Q: This site on TusB, a Vibrio sulfur relay protein, places exposed aromatic and methionine side chains among acidic ones. How does a minibinder cover the greasy part while satisfying the charges around it?

The target: MLHIIKTIDAIEDSLLFSHLDDQFILVEDAVYGLISQKVLNGPIKDHLDHCYALAQDVQARGLDVQSIFKSQLVDFDAFVGLTEMHIQTMTWE

The starting binder: MSEKEAEKIIREFLKIIKNHLKRRLPPGEIEELIEKIRQMFQRKGIPEEIFERFLEEIAKLQQ

Folding the sequences together gives this model.
């Protein structure tokens, strides 16, 4: 399952219902989590290697993400590819 | 809450149930998952009637 996370408050909820094979993408205001030490030190810390972010949402907000996350920024075409890799997608708001 | 919002919530959380039903999991695990969903609905202020409708949809999946 791919989890599409639209808010910071929804990050923990998506992790609570996830399985080992699940992937995550931060979109909209959820991308602010990538510059929040509270979020990065929380439950997401063990999932960062399979957590993506929509590049346009990061760019639109002028966020300076750490270099380790730069390879996990995806454009819209890569986002579509992620949705096609999974039987189901779920949106969290 | 609008009816459109309620239908979206039920449809989205049924995906979690369907994903679990496809996995060969212990019999009690689905019940624990449903309880976690109930507690989250309460925390987010989602009316109890929406959770009751969600349970009805789960029952339809198991027919």
């Amino acid at each position: 399952m791919l989890h599409i996370i639209k808010t910071i408050d929804a990050i923990e909820d998506s992790l609570l219902f996830s399985h080992l094979d699940d992937q995550f993408i931060l979109v909209e205001d959820a991308v602010y989590g990538l510059i929040s030490q509270k979020v990065l030190n929380g439950p997401i810390k063990d999932h960062l290697d399979h957590c993506y972010a929509l590049a346009q949402d990061v760019q639109a907000r002028g966020l300076d993400v750490q270099s380790i996350f730069k390879s996990q920024l995806v454009d819209f075409d890569a986002f579509v590819g992620l949705t096609e890799m999974h039987i189901q997608t779920m949106t969290w708001e | 809450m609008s009816e459109k919002e309620a239908e979206k919530i039920i449809r989205e959380f049924l995906k979690i149930i369907k994903n679990h039903l496809k996995r060969r999991l212990p019999p009690g695990e689905i019940e624990e998952l449903i309880e976690k969903i109930r507690q989250m609905f309460q925390r987010k202020g989602i009316p109890e009637e929406i959770f009751e409708r969600f349970l009805e949809e789960i029952a339809k999946l198991q027919q």

A: It lays two helices across the site. The first meets the target's Phe17, Met90, Trp92 and the loop around His19; the second meets Phe17 and Asp13. All structures and binding effects here are a model's predictions, plausible but unmeasured.

Q: Binder Arg23, in the first helix, touches target His19 and pairs with Asp21. Lys44, in the second, pairs with Asp13. With R23A and K44H, is binding tightened or loosened?

A: Greatly loosened, by the look of the prediction. No reliable binding arrangement emerges. Giving up positive charge at both acidic edges is a likely cause, though the mutations cannot be separated.

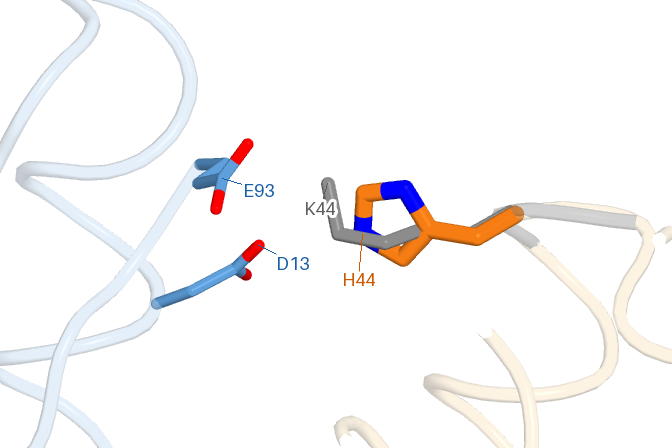
K44H overlaid on the earlier pose near target Asp13 and Glu93, with the old side chain gray, the new one orange and target residues blue. Here and below, any dashes link polar atoms that lie close in one sampled model; the text follows the consensus of the predictions, so the two can differ.

Q: In the second helix, Leu33 touches target Phe17, and Met40 touches Asp13 and Phe17. Could L33Y with M40F weaken the interaction?

A: Unlikely; predicted binding stays similar. Both rings keep those contacts, Tyr33 adds target His19, and binder Phe13 reaches Phe17. There seems to be room for aromatics but no reward, so the start remains the working design.

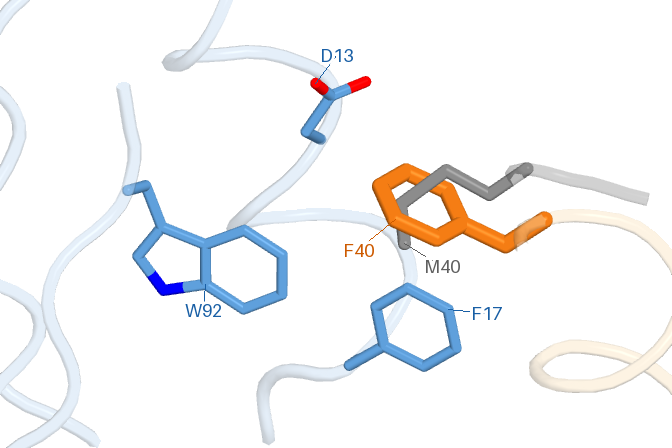
M40F beside target Asp13, Phe17 and Trp92.

Q: His20, in the first helix, rests against target His19. Would you expect H20F to loosen the binder's hold?

A: No, the modelled hold is essentially unchanged. Phe20 touches target Phe17, Ser18 and His19, so another flat ring apparently serves about as well. His20 stays.

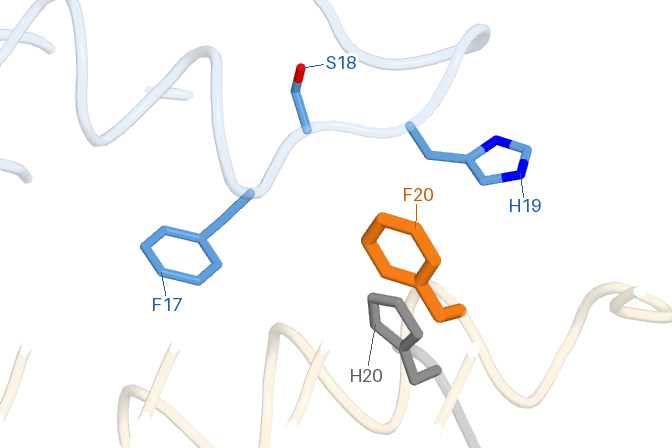
H20F beside target Phe17, Ser18 and His19.

Q: Glu12, in the first helix, only grazes the target strand at Thr89, Met90 and Thr91. Gain, loss or no change from E12D?

A: A predicted gain. Asp12 settles against target Met90, and binder Phe13 picks up Phe17. The charge is the same, so the shorter side chain may simply fit better against the strand. E12D joins the working design.

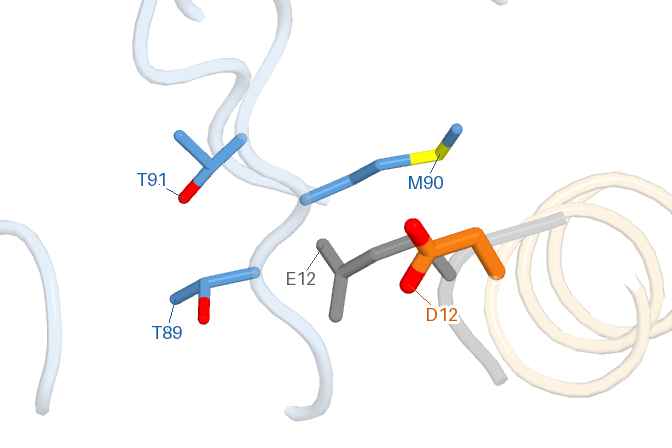
E12D beside target Thr89, Met90 and Thr91.

Q: Ile16, in the first helix, now touches target Met1, Phe17, Met90 and Trp92, while Ile37, in the second, touches Phe17. With I16V and I37V, is binding tightened or loosened?

A: Seemingly neither, in the model. Val16 loses Met1 and Trp92, but both valines still reach Phe17. Staying branched and hydrophobic probably makes the trimming tolerable. Neither is kept.

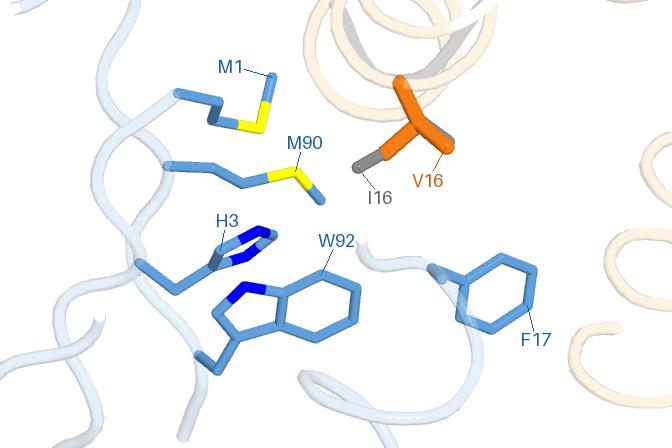
I16V among target Met1, Phe17, Met90 and Trp92.

Q: Ile16 sits in that hydrophobic patch, and His20 now hydrogen-bonds to the backbone of target Phe17 besides touching His19. Could I16W with H20N weaken the interaction?

A: Yes, it likely weakens it severely, as the model cannot place this mutant convincingly. Tryptophan may overcrowd the patch, and asparagine lacks histidine's ring; either could be responsible.

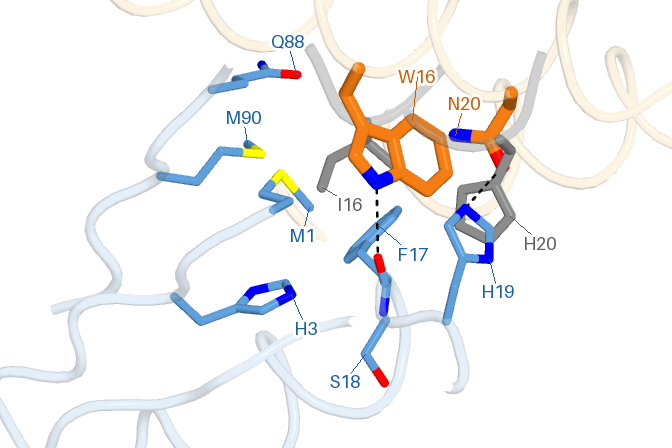
I16W and H20N near target Phe17, His19 and Met90.

Q: Would you expect H20E with I37V, changing that same histidine and the isoleucine against target Phe17, to loosen the hold?

A: Yes, the predicted hold loosens sharply. Glu20 hydrogen-bonds to target His19 but loses the Phe17 backbone, while Val37 keeps its contact. Binder Ile16 and Asn19 leave Met1, and Asn19 trades Asp22 for Gln88. Since I37V was tolerated alongside I16V, suspicion falls on glutamate, which replaces a ring with negative charge near an acidic loop.

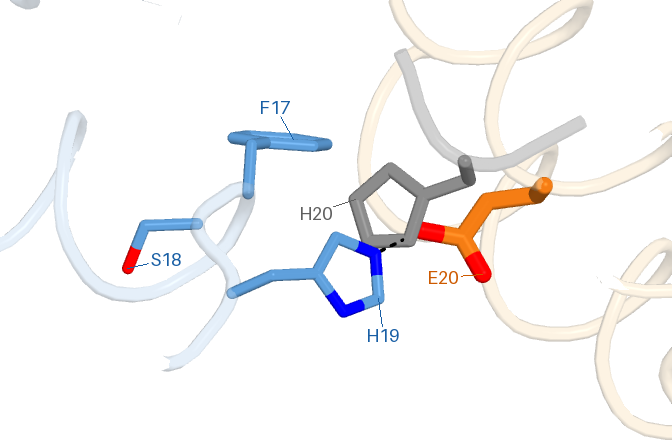
H20E beside target Phe17, Ser18 and His19.

Q: Lys15, in the first helix, lies against target Gln88 and hydrogen-bonds to the Thr89 backbone. Its neighbour Ile16 covers the hydrophobic patch. Gain, loss or no change from K15V with I16R?

A: A large predicted loss. The binder shifts, Val15 has no lasting contact, and Arg16 retains only Phe17. Binder Phe13 leaves Met90, and Asn19 and His20 lose their hydrogen bonds. Lost reach to the strand and charge in a greasy spot could both contribute.

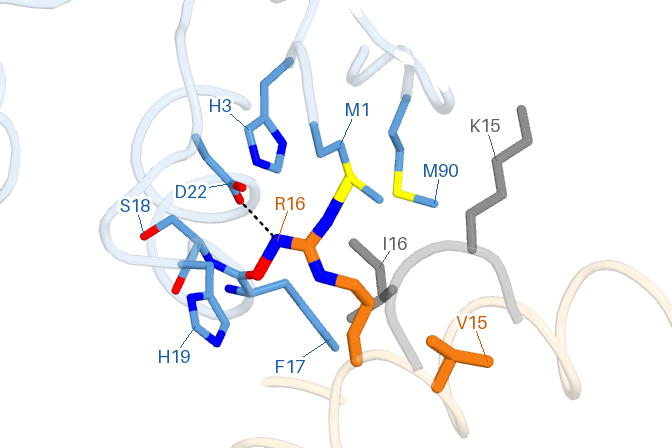
I16R and K15V near target Met1, Phe17 and Met90.

Q: Also in the first helix, Phe13 touches target Phe17, Met90 and Trp92, and Asn19 touches Met1 and hydrogen-bonds to Asp22. With F13L and N19Y, is binding tightened or loosened?

A: Much loosened, the model suggests. Tyr19 keeps both partners and adds His19, but Leu13 falls out of steady contact and binder Lys15 leaves Gln88. The missing phenyl ring is the likelier cause, though this pair cannot establish that.

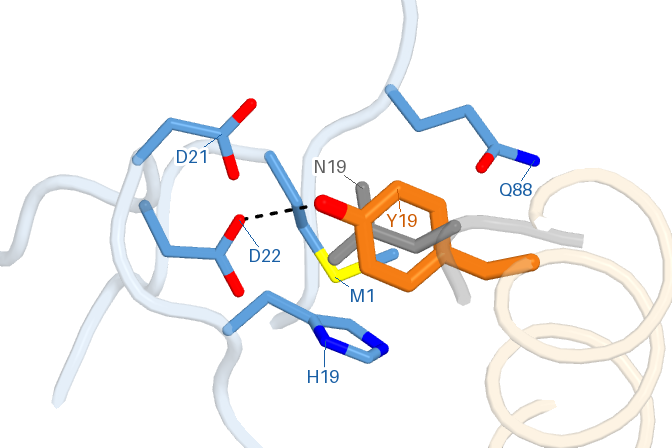
N19Y near target Met1, His19 and Asp22.

Q: Arg23 lies against target His19 and Asp21, forming a salt bridge with the latter. Could R23K weaken the interaction?

A: Unlikely; it should stay similar in the model. Lys23 preserves the salt bridge and the His19 contact, so either positive group seems adequate. The working design keeps arginine.

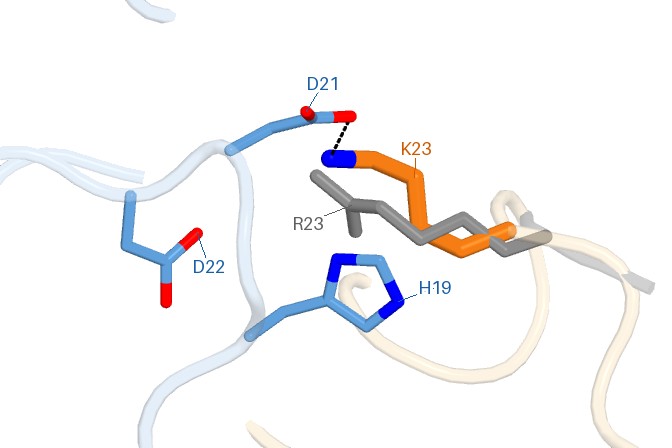
R23K beside target His19, Asp21 and Asp22.

Q: Asp12 touches target Met90, and Lys36, in the second helix, lies across Leu16 and Phe17. Would you expect D12T with K36G to loosen the hold?

A: Yes, it is predicted to loosen drastically, leaving no dependable pose. Glycine removes the packing side chain and can destabilize a helix, and threonine is also a mediocre helix former. Their shares are unknown.

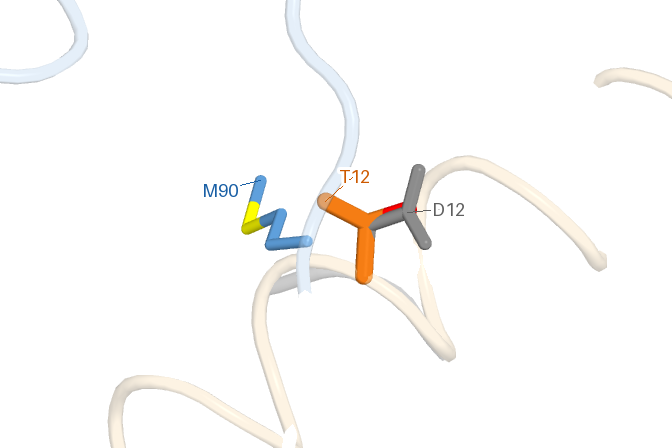
D12T overlaid on the earlier pose beside target Met90.

Q: Arg23 pairs with target Asp21, and Leu33 touches Phe17. Gain, loss or no change from R23I with L33H?

A: A heavy predicted loss, with no trustworthy complex. Isoleucine cannot form the salt bridge, and histidine brings polarity beside Phe17. The result echoes the mutant containing R23A, but again a second mutation clouds the cause.

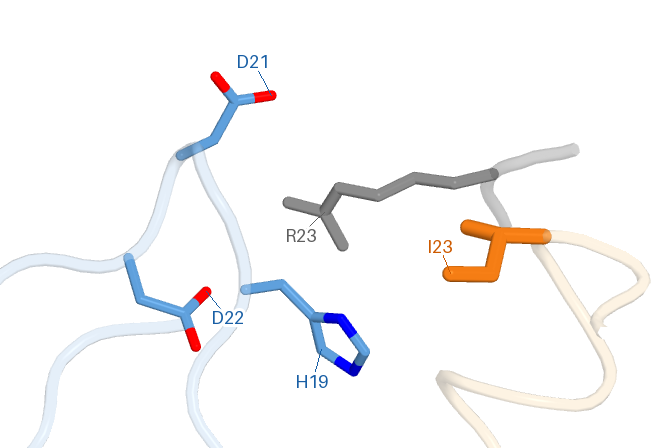
R23I near target His19, Asp21 and Asp22.

Q: Ile16 contacts target Met1, Phe17, Met90 and Trp92. With I16R alone, is binding tightened or loosened?

A: Loosened greatly, by the look of it: the model finds no settled placement. Burying a long, charged side chain among hydrophobic ones is probably too costly. This mutation could account for the earlier loss without K15V.

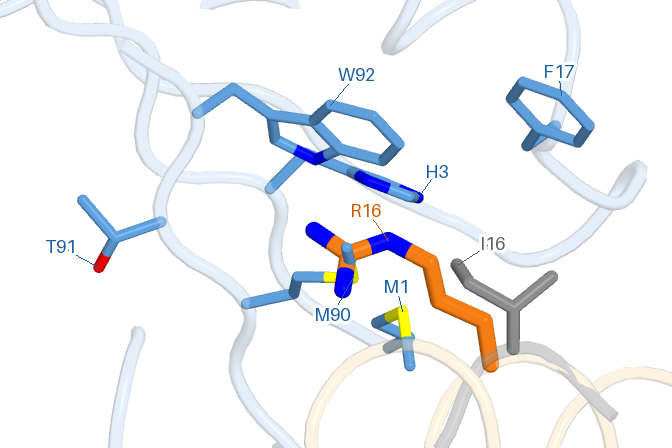
I16R overlaid on the earlier pose among target Met1, Phe17, Met90 and Trp92.

Q: In the second helix, Ile37 touches target Phe17, and Met40 touches Asp13 and Phe17. Could I37T with M40L weaken the interaction?

A: Unlikely; the prediction is that it strengthens it. Leu40 keeps both contacts, Thr37 only brushes Phe17, and Leu33 slips off it. Binder Lys36 gains a hydrogen bond to the backbone of target Leu16. The helix may seat better, though neither mutation can be credited alone. Both enter the working design.

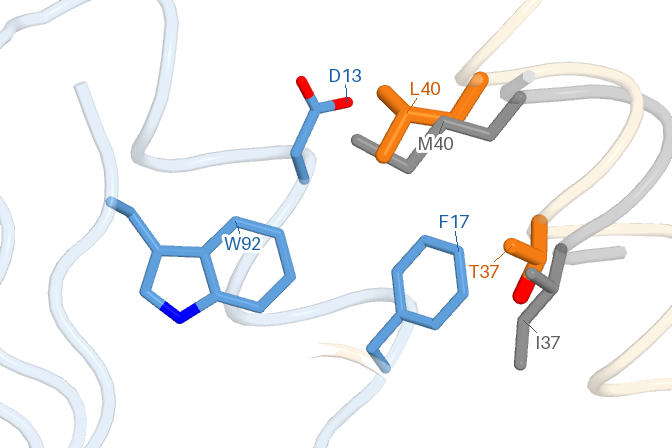
M40L and I37T near target Asp13, Phe17 and Trp92.

Q: Phe13 nestles against target Phe17, Met90 and Trp92. Would you expect F13Y to loosen the hold?

A: Yes, the modelled hold loosens markedly. Tyr13 keeps all those neighbours and Arg23 gains a hydrogen bond to target His19, but binder His20 loses Phe17 and His19, and Asn19 loses Asp22. The added hydroxyl may fit poorly in the patch and disturb the helix farther along.

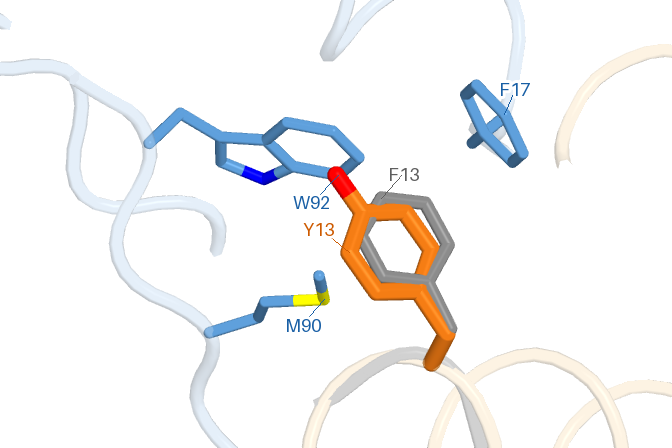
F13Y among target Phe17, Met90 and Trp92.

Q: Arg23 pairs with target Asp21, while Glu31, in the second helix, makes no lasting target contact. Gain, loss or no change from R23K with E31L?

A: A large predicted loss, which the contacts do not explain. Lys23 keeps the salt bridge and Leu31 stays off the target. R23K was neutral in an earlier working design, so E31L is the suspect, perhaps acting through the binder's own structure.

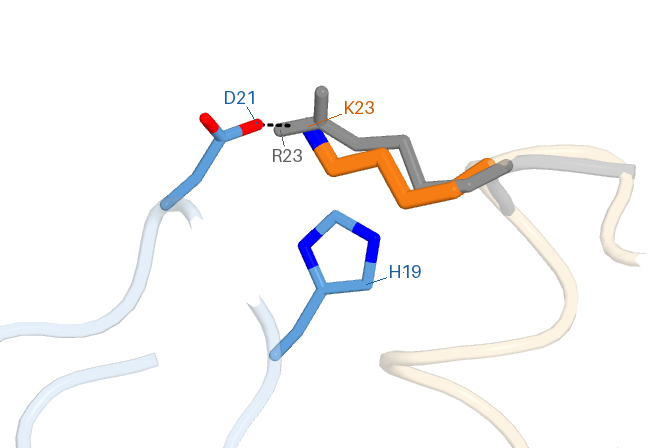
R23K beside target His19 and Asp21.

Q: With F13I, at the ring that meets target Phe17, Met90 and Trp92, is binding tightened or loosened?

A: Strongly loosened, going by the prediction. Ile13 misses Trp92 and the binder shifts: Lys15 leaves the strand, Ile16 leaves Phe17, and Glu5 approaches the like-charged target Glu93. Hydrophobicity alone seems insufficient without phenylalanine's flat shape and reach.

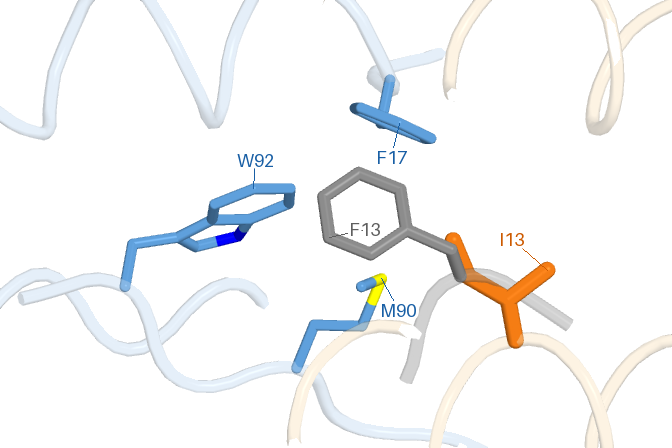
F13I among target Phe17, Met90 and Trp92.

Q: Arg23 touches target His19 and pairs with Asp21, and Leu25, in the loop after the first helix, has no regular target contact. Could R23K with L25A weaken the interaction?

A: Unlikely; it should strengthen it, according to the model. Lys23 still touches His19 and Asp21, but its salt bridge moves to Asp22. Binder Lys22 reaches target Ile87, and Leu33 returns to Phe17. Ala25 stays off the target, yet may let the helices settle differently, since R23K alone gave no gain earlier. Both are kept.

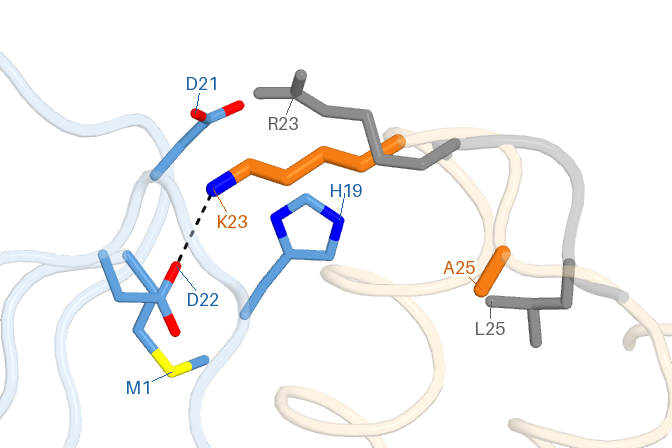
R23K and L25A with target Met1, His19, Asp21 and Asp22.

Q: Which design is best overall?

A: The one carrying E12D, R23K, L25A, I37T and M40L. It has a confidently modelled interface and is predicted to bind far better than the start.

Its sequence: MSEKEAEKIIRDFLKIIKNHLKKRAPPGEIEELIEKTRQLFQRKGIPEEIFERFLEEIAKLQQ

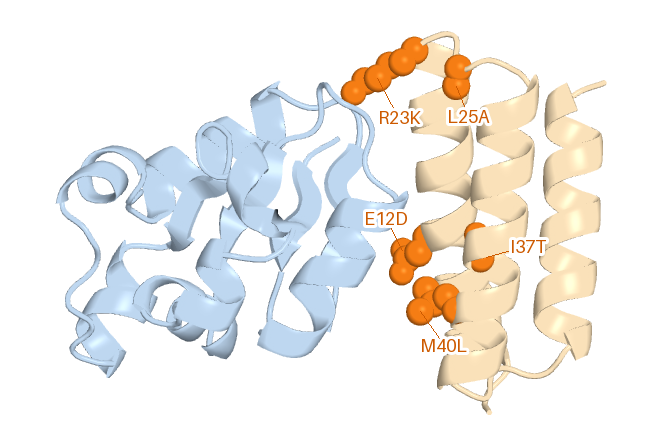
The final complex, with the target pale blue, the binder pale orange and side chains that differ from the start as orange spheres.

Q: What does this target want from a binder?

A: The predictions favor a snug, nonpolar cover for target Phe17, Met90 and Trp92, with phenylalanine at binder position 13 and isoleucine or valine at 16. Leu33 and Leu40 flank Phe17, where aromatic replacements bring no evident gain, and aspartate beats glutamate at 12.

Around that core, they favor a ring at 20 and a positive side chain at 23, facing target Asp21 and Asp22. Binder Arg43 pairs with Asp13, Asn19 hydrogen-bonds to Asp22, and Lys15 and Lys36 bond to the target's backbone, though none of these was changed alone.

They argue against tyrosine or aliphatic residues at 13 and arginine at 16. Less certainly, since the mutations came in pairs, they disfavor tryptophan at 16, glutamate at 20, uncharged residues at 23 and glycine at 36. Positions off the interface, such as 25 and 31, also appear able to change predicted binding.